# Nanobody replacements against a VRR-NUC domain

An arginine near the end of the target's last helix offered a binder both a positive charge and a long side chain to pack against. Nearby lay acidic residues and a partly hydrophobic stretch of β-strand. The target was a VRR-NUC domain-containing protein from a marine sediment metagenome, and the binder was a nanobody. Nothing was tested at the bench, so all structures and binding effects here are computed predictions.

Target sequence: MAAKRKAQQQAPISEKAFQAQIVDAARALSWYVFHVYDSRRSSTGFPDLELIRGATMLRLEVKTEDGVVADEQQAYIDRLNQVKYVVADVVRPSHWDEVLDTLKRAAR

Starting nanobody: QVQLQESGGGLVQAGGSLRLSCAASERTFSDYAMGWFRQGPGKEREFAAAISRDGGSTYYADSVKGRFTISRDNDKNTVYLQMNSLKPDDTAVYYCAAFNSRLNLLLYFEEGYDYWGQGTQVTVSS

Folding the sequences together gives this model.
């Protein structure tokens, strides 16, 4: 229980660190944020974050810059994008400006 | 600033076809994904179709899938919407728009598009 914080301090920029950055910004911009801290590995393809503001839902799969998107993850994202008022995508640290702009502009 | 101008609208009988065009200014048209939205009488503006910057991916609202085809010609700075098997419910003002992000996060929603045309009326009579 006790040692996980030290490992995070030594790691390079991680999915977890980028996810936290998105969560902090989303909350500051009045999005309701839902995420799974300990996802079951059998839930292949489920995006890490669910953000809701107004009539818009964003479903974000967070990756490192070179992280691989599994076929199952992409298929689920494609299915989510068929749902009215839902937008799903893969986001990486290099997309930060676009992510932030989306959080500022999205929803009514 | 991208300036967009739609053309090709008009009156058509149900079952007929129209092709809409959207000409863009001489800026970097190829750097934008492009979308078509429509607003019917008494309705909110809704997504109809979009196309990626290189034309490799196309996206459609369920209501137009199989009947509408979006395409682009980056040499002519023009995006097209071929509309077949038109129905009275397709009656709307059709707007061309330029998508301002590398992400698809708002592709289906007008909030993601910075530049808009003035619209062209399509009227489908039964």
């Amino acid at each position: 229980m006790a040692a996980k914080r030290k490992a995070q301090q030594q790691a390079p920029i991680s999915e977890k660190a980028f996810q936290a950055q998105i969560v902090d910004a989303a909350r500051a911009l009045s999005w309701y944020v839902f995420h799974v801290y300990d996802s079951r590995r059998s839930s292949t393809g489920f995006p890490d974050l669910e953000l809701i503001r107004g009539a818009t839902m964003l479903r974000l799969e967070v990756k490192t810059e070179d992280g691989v998107v599994a076929d199952e993850q992409q298929a689920y994202i494609d299915r989510l994008n068929q749902v009215k008022y839902v937008v799903a995508d893969v986001v990486r640290p290099s997309h930060w400006d676009e992510v932030l702009d989306t959080l500022k502009r999205a929803a009514r | 600033q991208v300036q967009l101008q739609e053309s090709g609208g008009g009156l058509v009988q149900a079952g007929g076809s129209l092709r809409l065009s959207c000409a863009a200014s001489e800026r970097t048209f190829s750097d934008y994904a492009m979308g078509w939205f429509r607003q019917g009488p008494g309705k909110e503006r809704e997504f109809a179709a979009a196309i990626s910057r290189d034309g490799g991916s196309t996206y459609y609202a369920d209501s137009v899938k199989g009947r509408f085809t979006i395409s682009r010609d980056n040499d002519k700075n023009t995006v097209y919407l071929q509309m077949n098997s038109l129905k009275p419910d397709d009656t709307a003002v059709y707007y061309c728009a330029a998508f301002n992000s590398r992400l698809n996060l708002l592709l289906y929603f007008e909030e993601g598009y910075d530049y808009w045309g003035q619209g062209t009326q399509v009227t489908v009579s039964s």

Numbering runs sequentially along each chain, without an antibody scheme. The starting nanobody engaged through CDR3, with L103, L105, L106 and F109 providing hydrophobic packing and D114 pairing with that arginine, target R105. Each candidate was made from the baseline, the best design up to that point, and compared with it. All replacements were in the nanobody.

## F99L+S101H

For the F99L+S101H variant, binding to the target probably improved greatly. In CDR3, S101 had only grazed target E98, whereas histidine packed against target E98 and D101 and hydrogen-bonded to the latter. A larger hydrogen-bond donor plausibly suited this acidic helix face. L99 brushed target R105, where phenylalanine had made no lasting contact, and the nanobody's Y59, R102 and L105 gained packing. The credit could not be divided, and both replacements entered the baseline.

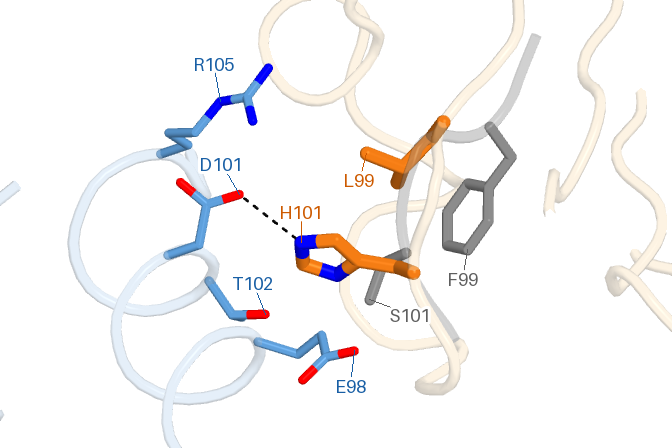
S101H and F99L with target E98, D101, T102 and R105, showing old side chains in gray, new ones in orange and target residues in blue. In every panel, a dashed line is a polar contact in that particular model; only those that persist from model to model count as bonds in the text.

## R102K+N104T+E111D

R102K+N104T+E111D had a favorable predicted effect on binding. T104 kept asparagine's backbone hydrogen bond to target D89 and added a side-chain bond, as a hydroxyl readily does with a carboxylate. K102 gave up arginine's contacts with target S94 and H95 and its salt bridge to target E98, but both K102 and L103 now bonded to E98 through their backbones. D111 retained the backbone bond to target R105. The new hydrogen bonds may have outweighed the losses, and this candidate became the baseline.

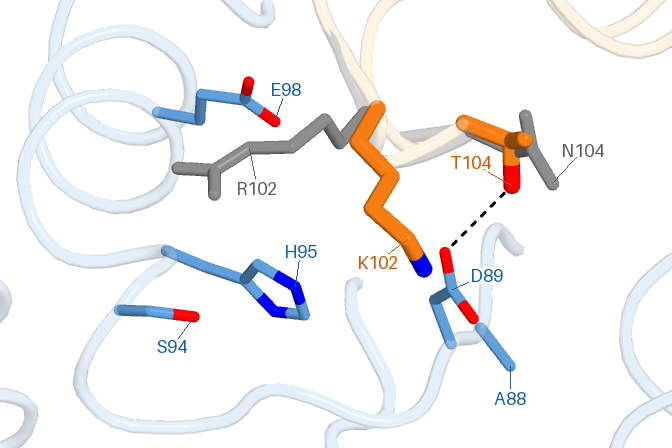
R102K and N104T with target A88, D89, S94, H95 and E98.

## S52R+R53W+F109T

S52R+R53W+F109T on the target: a probable impairment. Positions 52 and 53, in CDR2, made no lasting contact before or after. F109 had lain against target T56, V87 and A106 through R108, and the small, polar threonine kept none of this. The nanobody's L106 and Y108 also lost contacts. Removing the ring seemed the likeliest cause, and the baseline stayed.

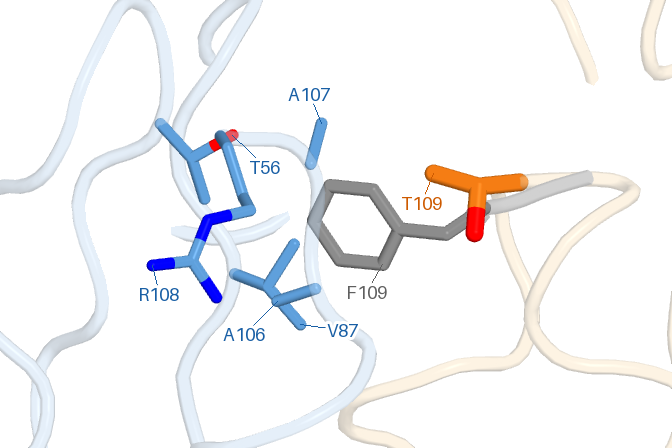
F109T with target T56, V87, A106, A107 and R108.

## L105F+Y108S+Y113H

For L105F+Y108S+Y113H, the model expected binding to fall sharply. The candidate had no reliable docked position, so only the old contacts could be interpreted. L105 had nestled among target L60, V87, A88, D89 and T102, where a ring might not fit. Serine probably could not match Y108's packing on target V87 or its bond to the target N81 backbone. Y113 had only skimmed target R105.

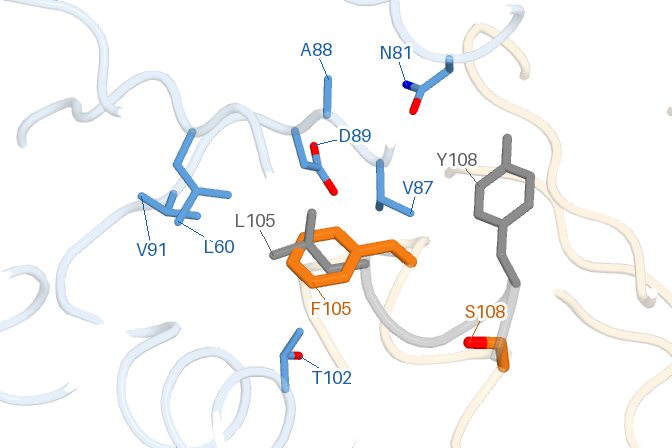
L105F and Y108S with target L60, N81, V87, D89 and T102.

## K102R+L103F+T104I

With K102R+L103F+T104I, binding probably deteriorated badly, and the model could not settle on a complex. Arginine had been accommodated at 102 before, which pointed toward the other replacements. Phenylalanine may have crowded L103's place against target V91, H95 and E98, while isoleucine lacked the hydroxyl that T104 offered target D89.

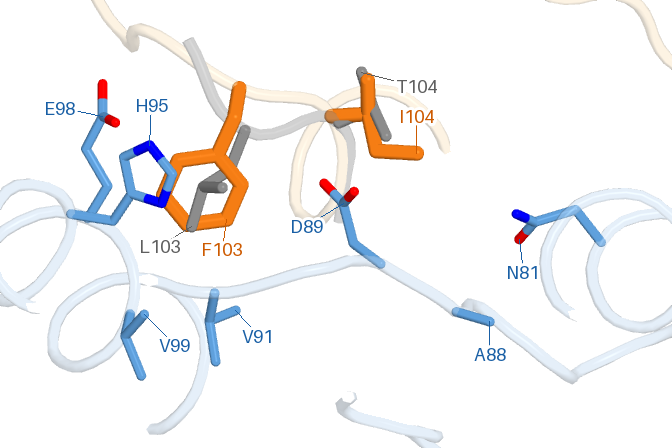
L103F and T104I with target D89, V91, H95 and E98.

## R53W+F109T

The computed effect of R53W+F109T on binding was strongly unfavorable, with no dependable placement. R53 had made no steady contact, so the loss of F109's packing was again the suspect. The contacts did not explain why this pair fared worse than the version that included S52R.

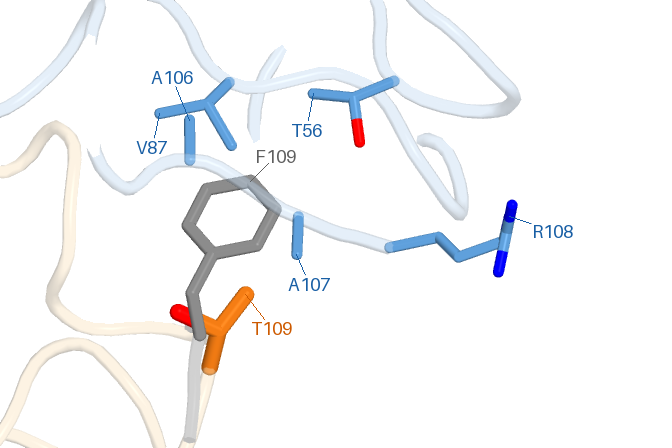
F109T beside target T56, V87 and A106 through R108.

## S52R+F109T

S52R+F109T on the target: probably a severe impairment, with the docking left uncertain. S52 had no steady contact to lose, whereas threonine at 109 presumably left the surface around target V87 and A106 uncovered.

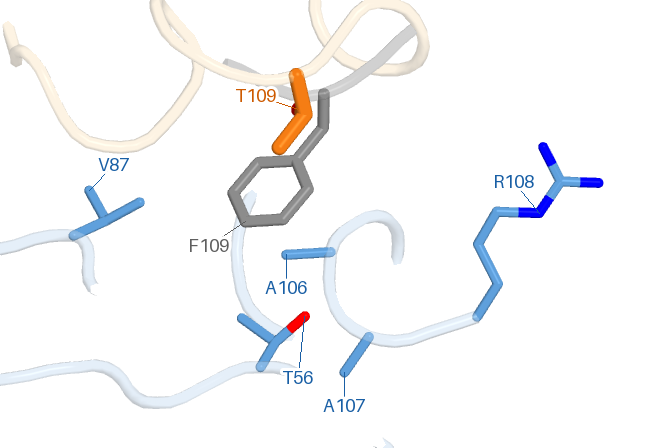
F109T and target residues T56, V87, A106, A107 and R108.

## H101S+Y108E+G112A

For H101S+Y108E+G112A, the model expected a steep fall in binding and found no convincing arrangement. Serine removed the imidazole that bonded to target D101, and glutamate put a charge where Y108 had packed on target V87. G112 had bonded to target R105 through its backbone, in a conformation alanine might resist. Any of these could have contributed.

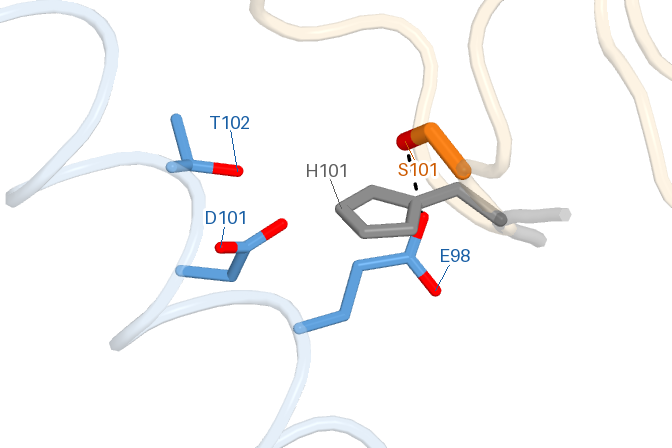
H101S with target E98, D101 and T102.

## A33S+F109T

For the A33S+F109T variant, binding probably weakened greatly, and no trustworthy complex emerged. A33, in CDR1, had not been a steady contact. F109T had now fared poorly with several different partners, a good argument for the ring's importance, although it was never tried alone.

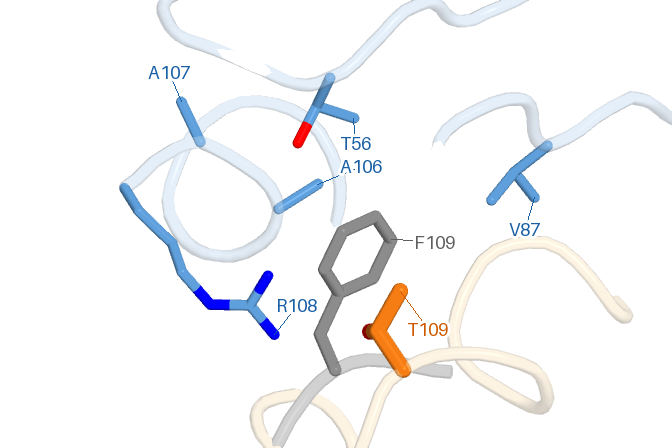
F109T in the company of target T56, V87, A106, A107 and R108.

## H101S+T104N+L107I

H101S+T104N+L107I had a markedly unfavorable predicted effect, leaving the nanobody without a credible position. Two replacements restored starting residues, presumably forfeiting the side-chain bonds to target D101 and D89. L107 made no lasting contact, though a β-branched isoleucine might have altered the loop. Since the starting design had docked with S101 and N104, the lost bonds were an incomplete explanation.

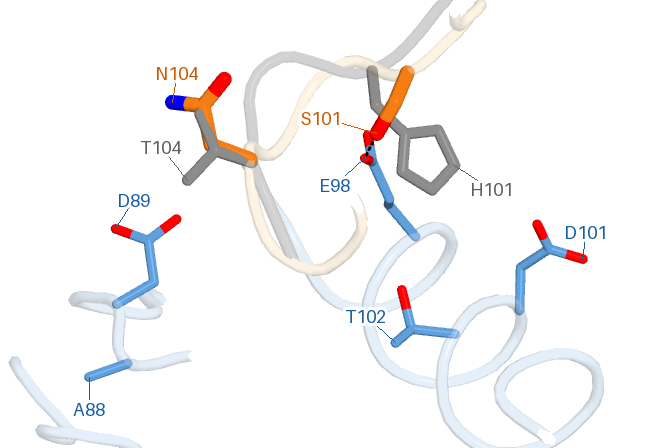
H101S and T104N with target D89, E98, D101 and T102.

## L105Y+L106W+Y113W

L105Y+L106W+Y113W on the target: a probable major impairment, with the complex unresolved. All three side chains grew. L105 had fitted between strand and helix, and L106 had lain along target D101, T102, R105 and A106. Large rings there may have held the loop away from the surface. Y113 had little contact to lose.

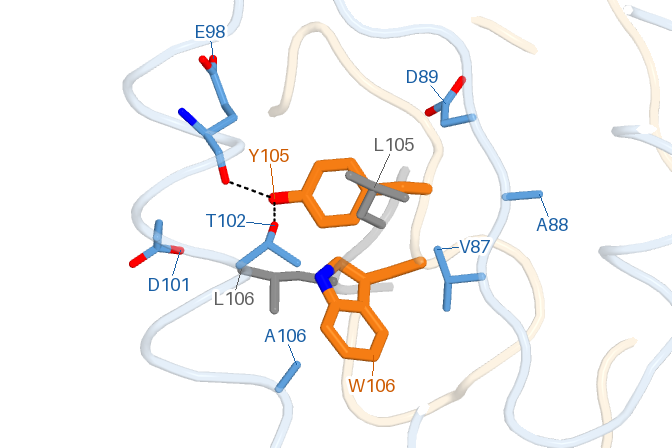
L105Y and L106W with target V87, D89, D101, T102 and A106.

## H101S+K102L+Y108E

For H101S+K102L+Y108E, the model expected binding to drop heavily and could not place the nanobody with confidence. Leucine could in principle keep K102's backbone bond to target E98, but it removed a positive charge near an acidic helix. Histidine's bond to target D101 and tyrosine's packing on target V87 were presumably sacrificed too.

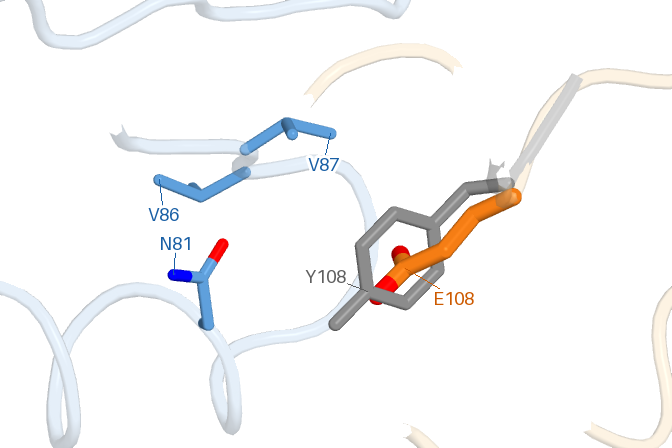
Y108E with target N81, V86 and V87.

## T104L+L106A+D111Y

With T104L+L106A+D111Y, binding probably suffered greatly, and the docking was unreliable. Leucine had no hydroxyl for target D89, and alanine was likely too short to cover the helix as L106 had. D111 had bonded to target R105 through its backbone, so the effect of tyrosine was harder to judge.

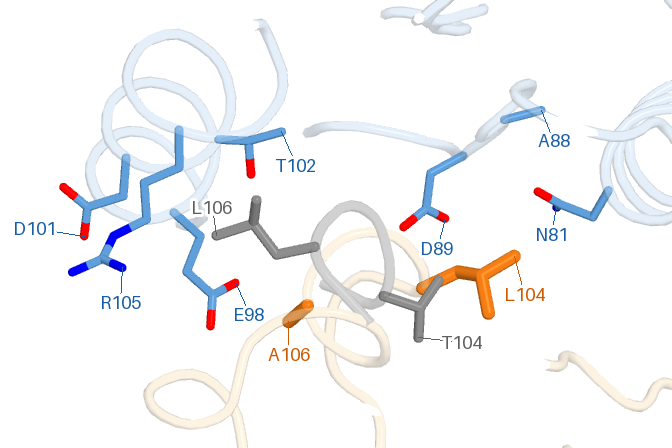
T104L and L106A with target D89, D101, T102 and R105.

## S52R+R53W+D111Q

The predicted effect of S52R+R53W+D111Q on binding was favorable. Q111 kept the backbone bond to target R105 and added side-chain bonds to the backbone of target R105 and A107. Unlike aspartate, glutamine can donate hydrogen bonds, which plausibly suited the carbonyls exposed at a helix end. R52 and W53 still made no steady contact, so their contribution was unclear, but their presence here strengthened the earlier case against F109T. All three were carried into the baseline.

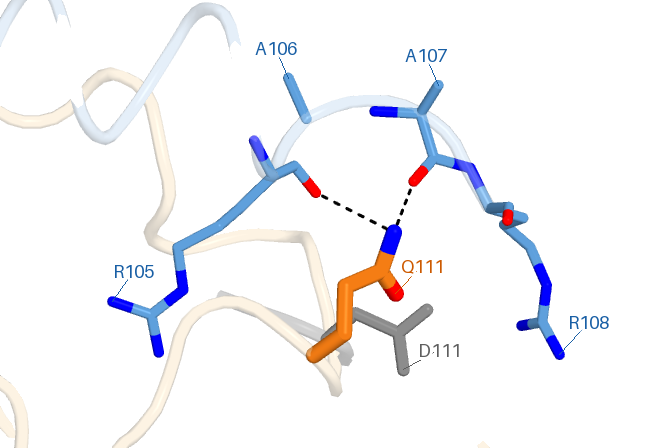
D111Q with target R105, A106, A107 and R108.

## L106D+Y108V

L106D+Y108V on the target: probably a large impairment, with no persuasive complex. Aspartate replaced leucine's packing surface with a negative charge close to target D101. Valine stayed hydrophobic but lacked tyrosine's reach and its hydroxyl for the target N81 backbone.

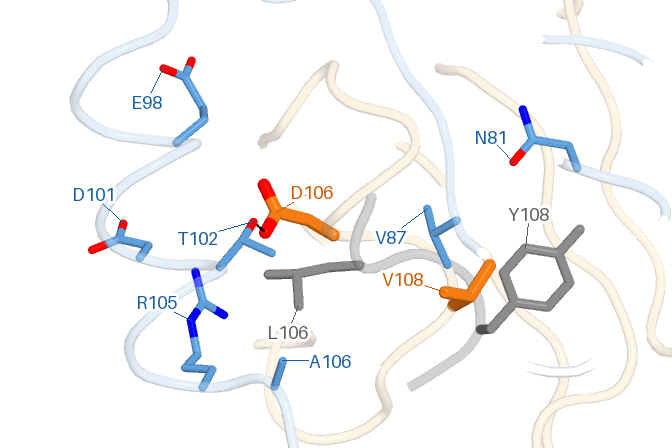
L106D and Y108V with target N81, V87, D101, T102, R105 and A106.

## L106Y+Y108S+D114Q

For L106Y+Y108S+D114Q, the model expected much weaker binding and again left the position in doubt. Tyrosine may have been too bulky at 106, and serine too short at 108. Neutral glutamine also could not form D114's salt bridge to target R105.

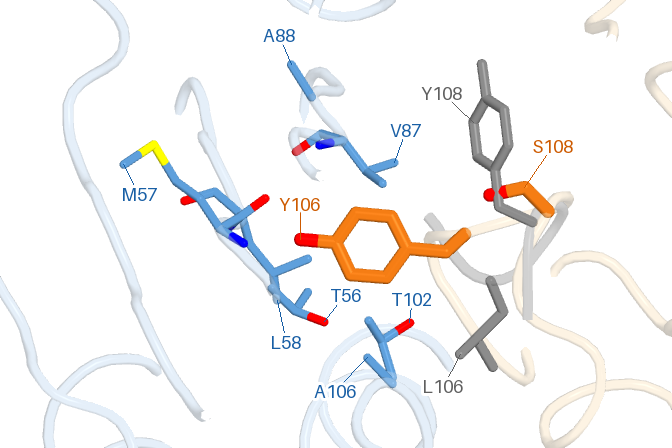
L106Y and Y108S with target T56, V87, A88, T102 and A106.

## The resulting design

The best design overall came from the S52R+R53W+D111Q candidate and differed from the start by S52R+R53W+F99L+S101H+R102K+N104T+E111Q. It was predicted to bind far better than the start, with a confidently modelled interface. CDR3 supplied nearly all of it, joined by a hydrogen bond from framework K65 to target Q82.

Final nanobody: QVQLQESGGGLVQAGGSLRLSCAASERTFSDYAMGWFRQGPGKEREFAAAIRWDGGSTYYADSVKGRFTISRDNDKNTVYLQMNSLKPDDTAVYYCAALNHKLTLLLYFEQGYDYWGQGTQVTVSS

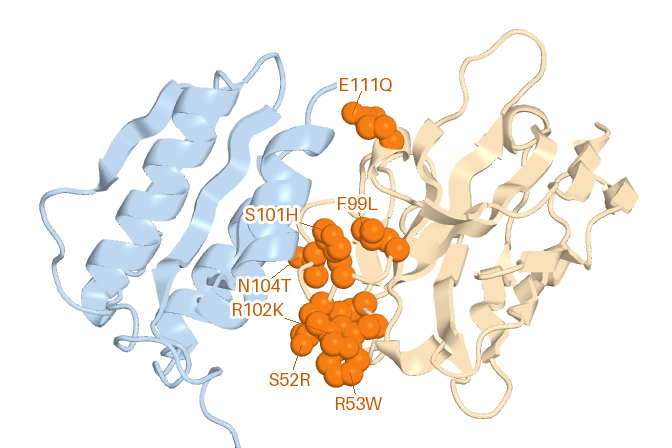
The whole final complex, with the target in pale blue, the nanobody in pale orange and side chains that differ from the start as orange spheres.

## What the target wanted

The predictions favored a hydrophobic center of moderate bulk: leucines at nanobody positions 103, 105 and 106 against the target's strand and helix, F109 over target T56, V87 and A106, and Y108 reaching target N81 and V87. Around it they favored hydrogen-bond donors, with H101 for target D101, T104 for target D89 and Q111 for the backbone at the helix end. The backbones of K102 and L103 held target E98, while the G112 backbone and the D114 carboxylate held target R105.

The predictions argued against rings in place of those leucines, small or acidic residues at 106 and 108, threonine at 109, serine at 101 and nonpolar residues at 104. Because every candidate combined replacements, these single-position preferences remained inferences.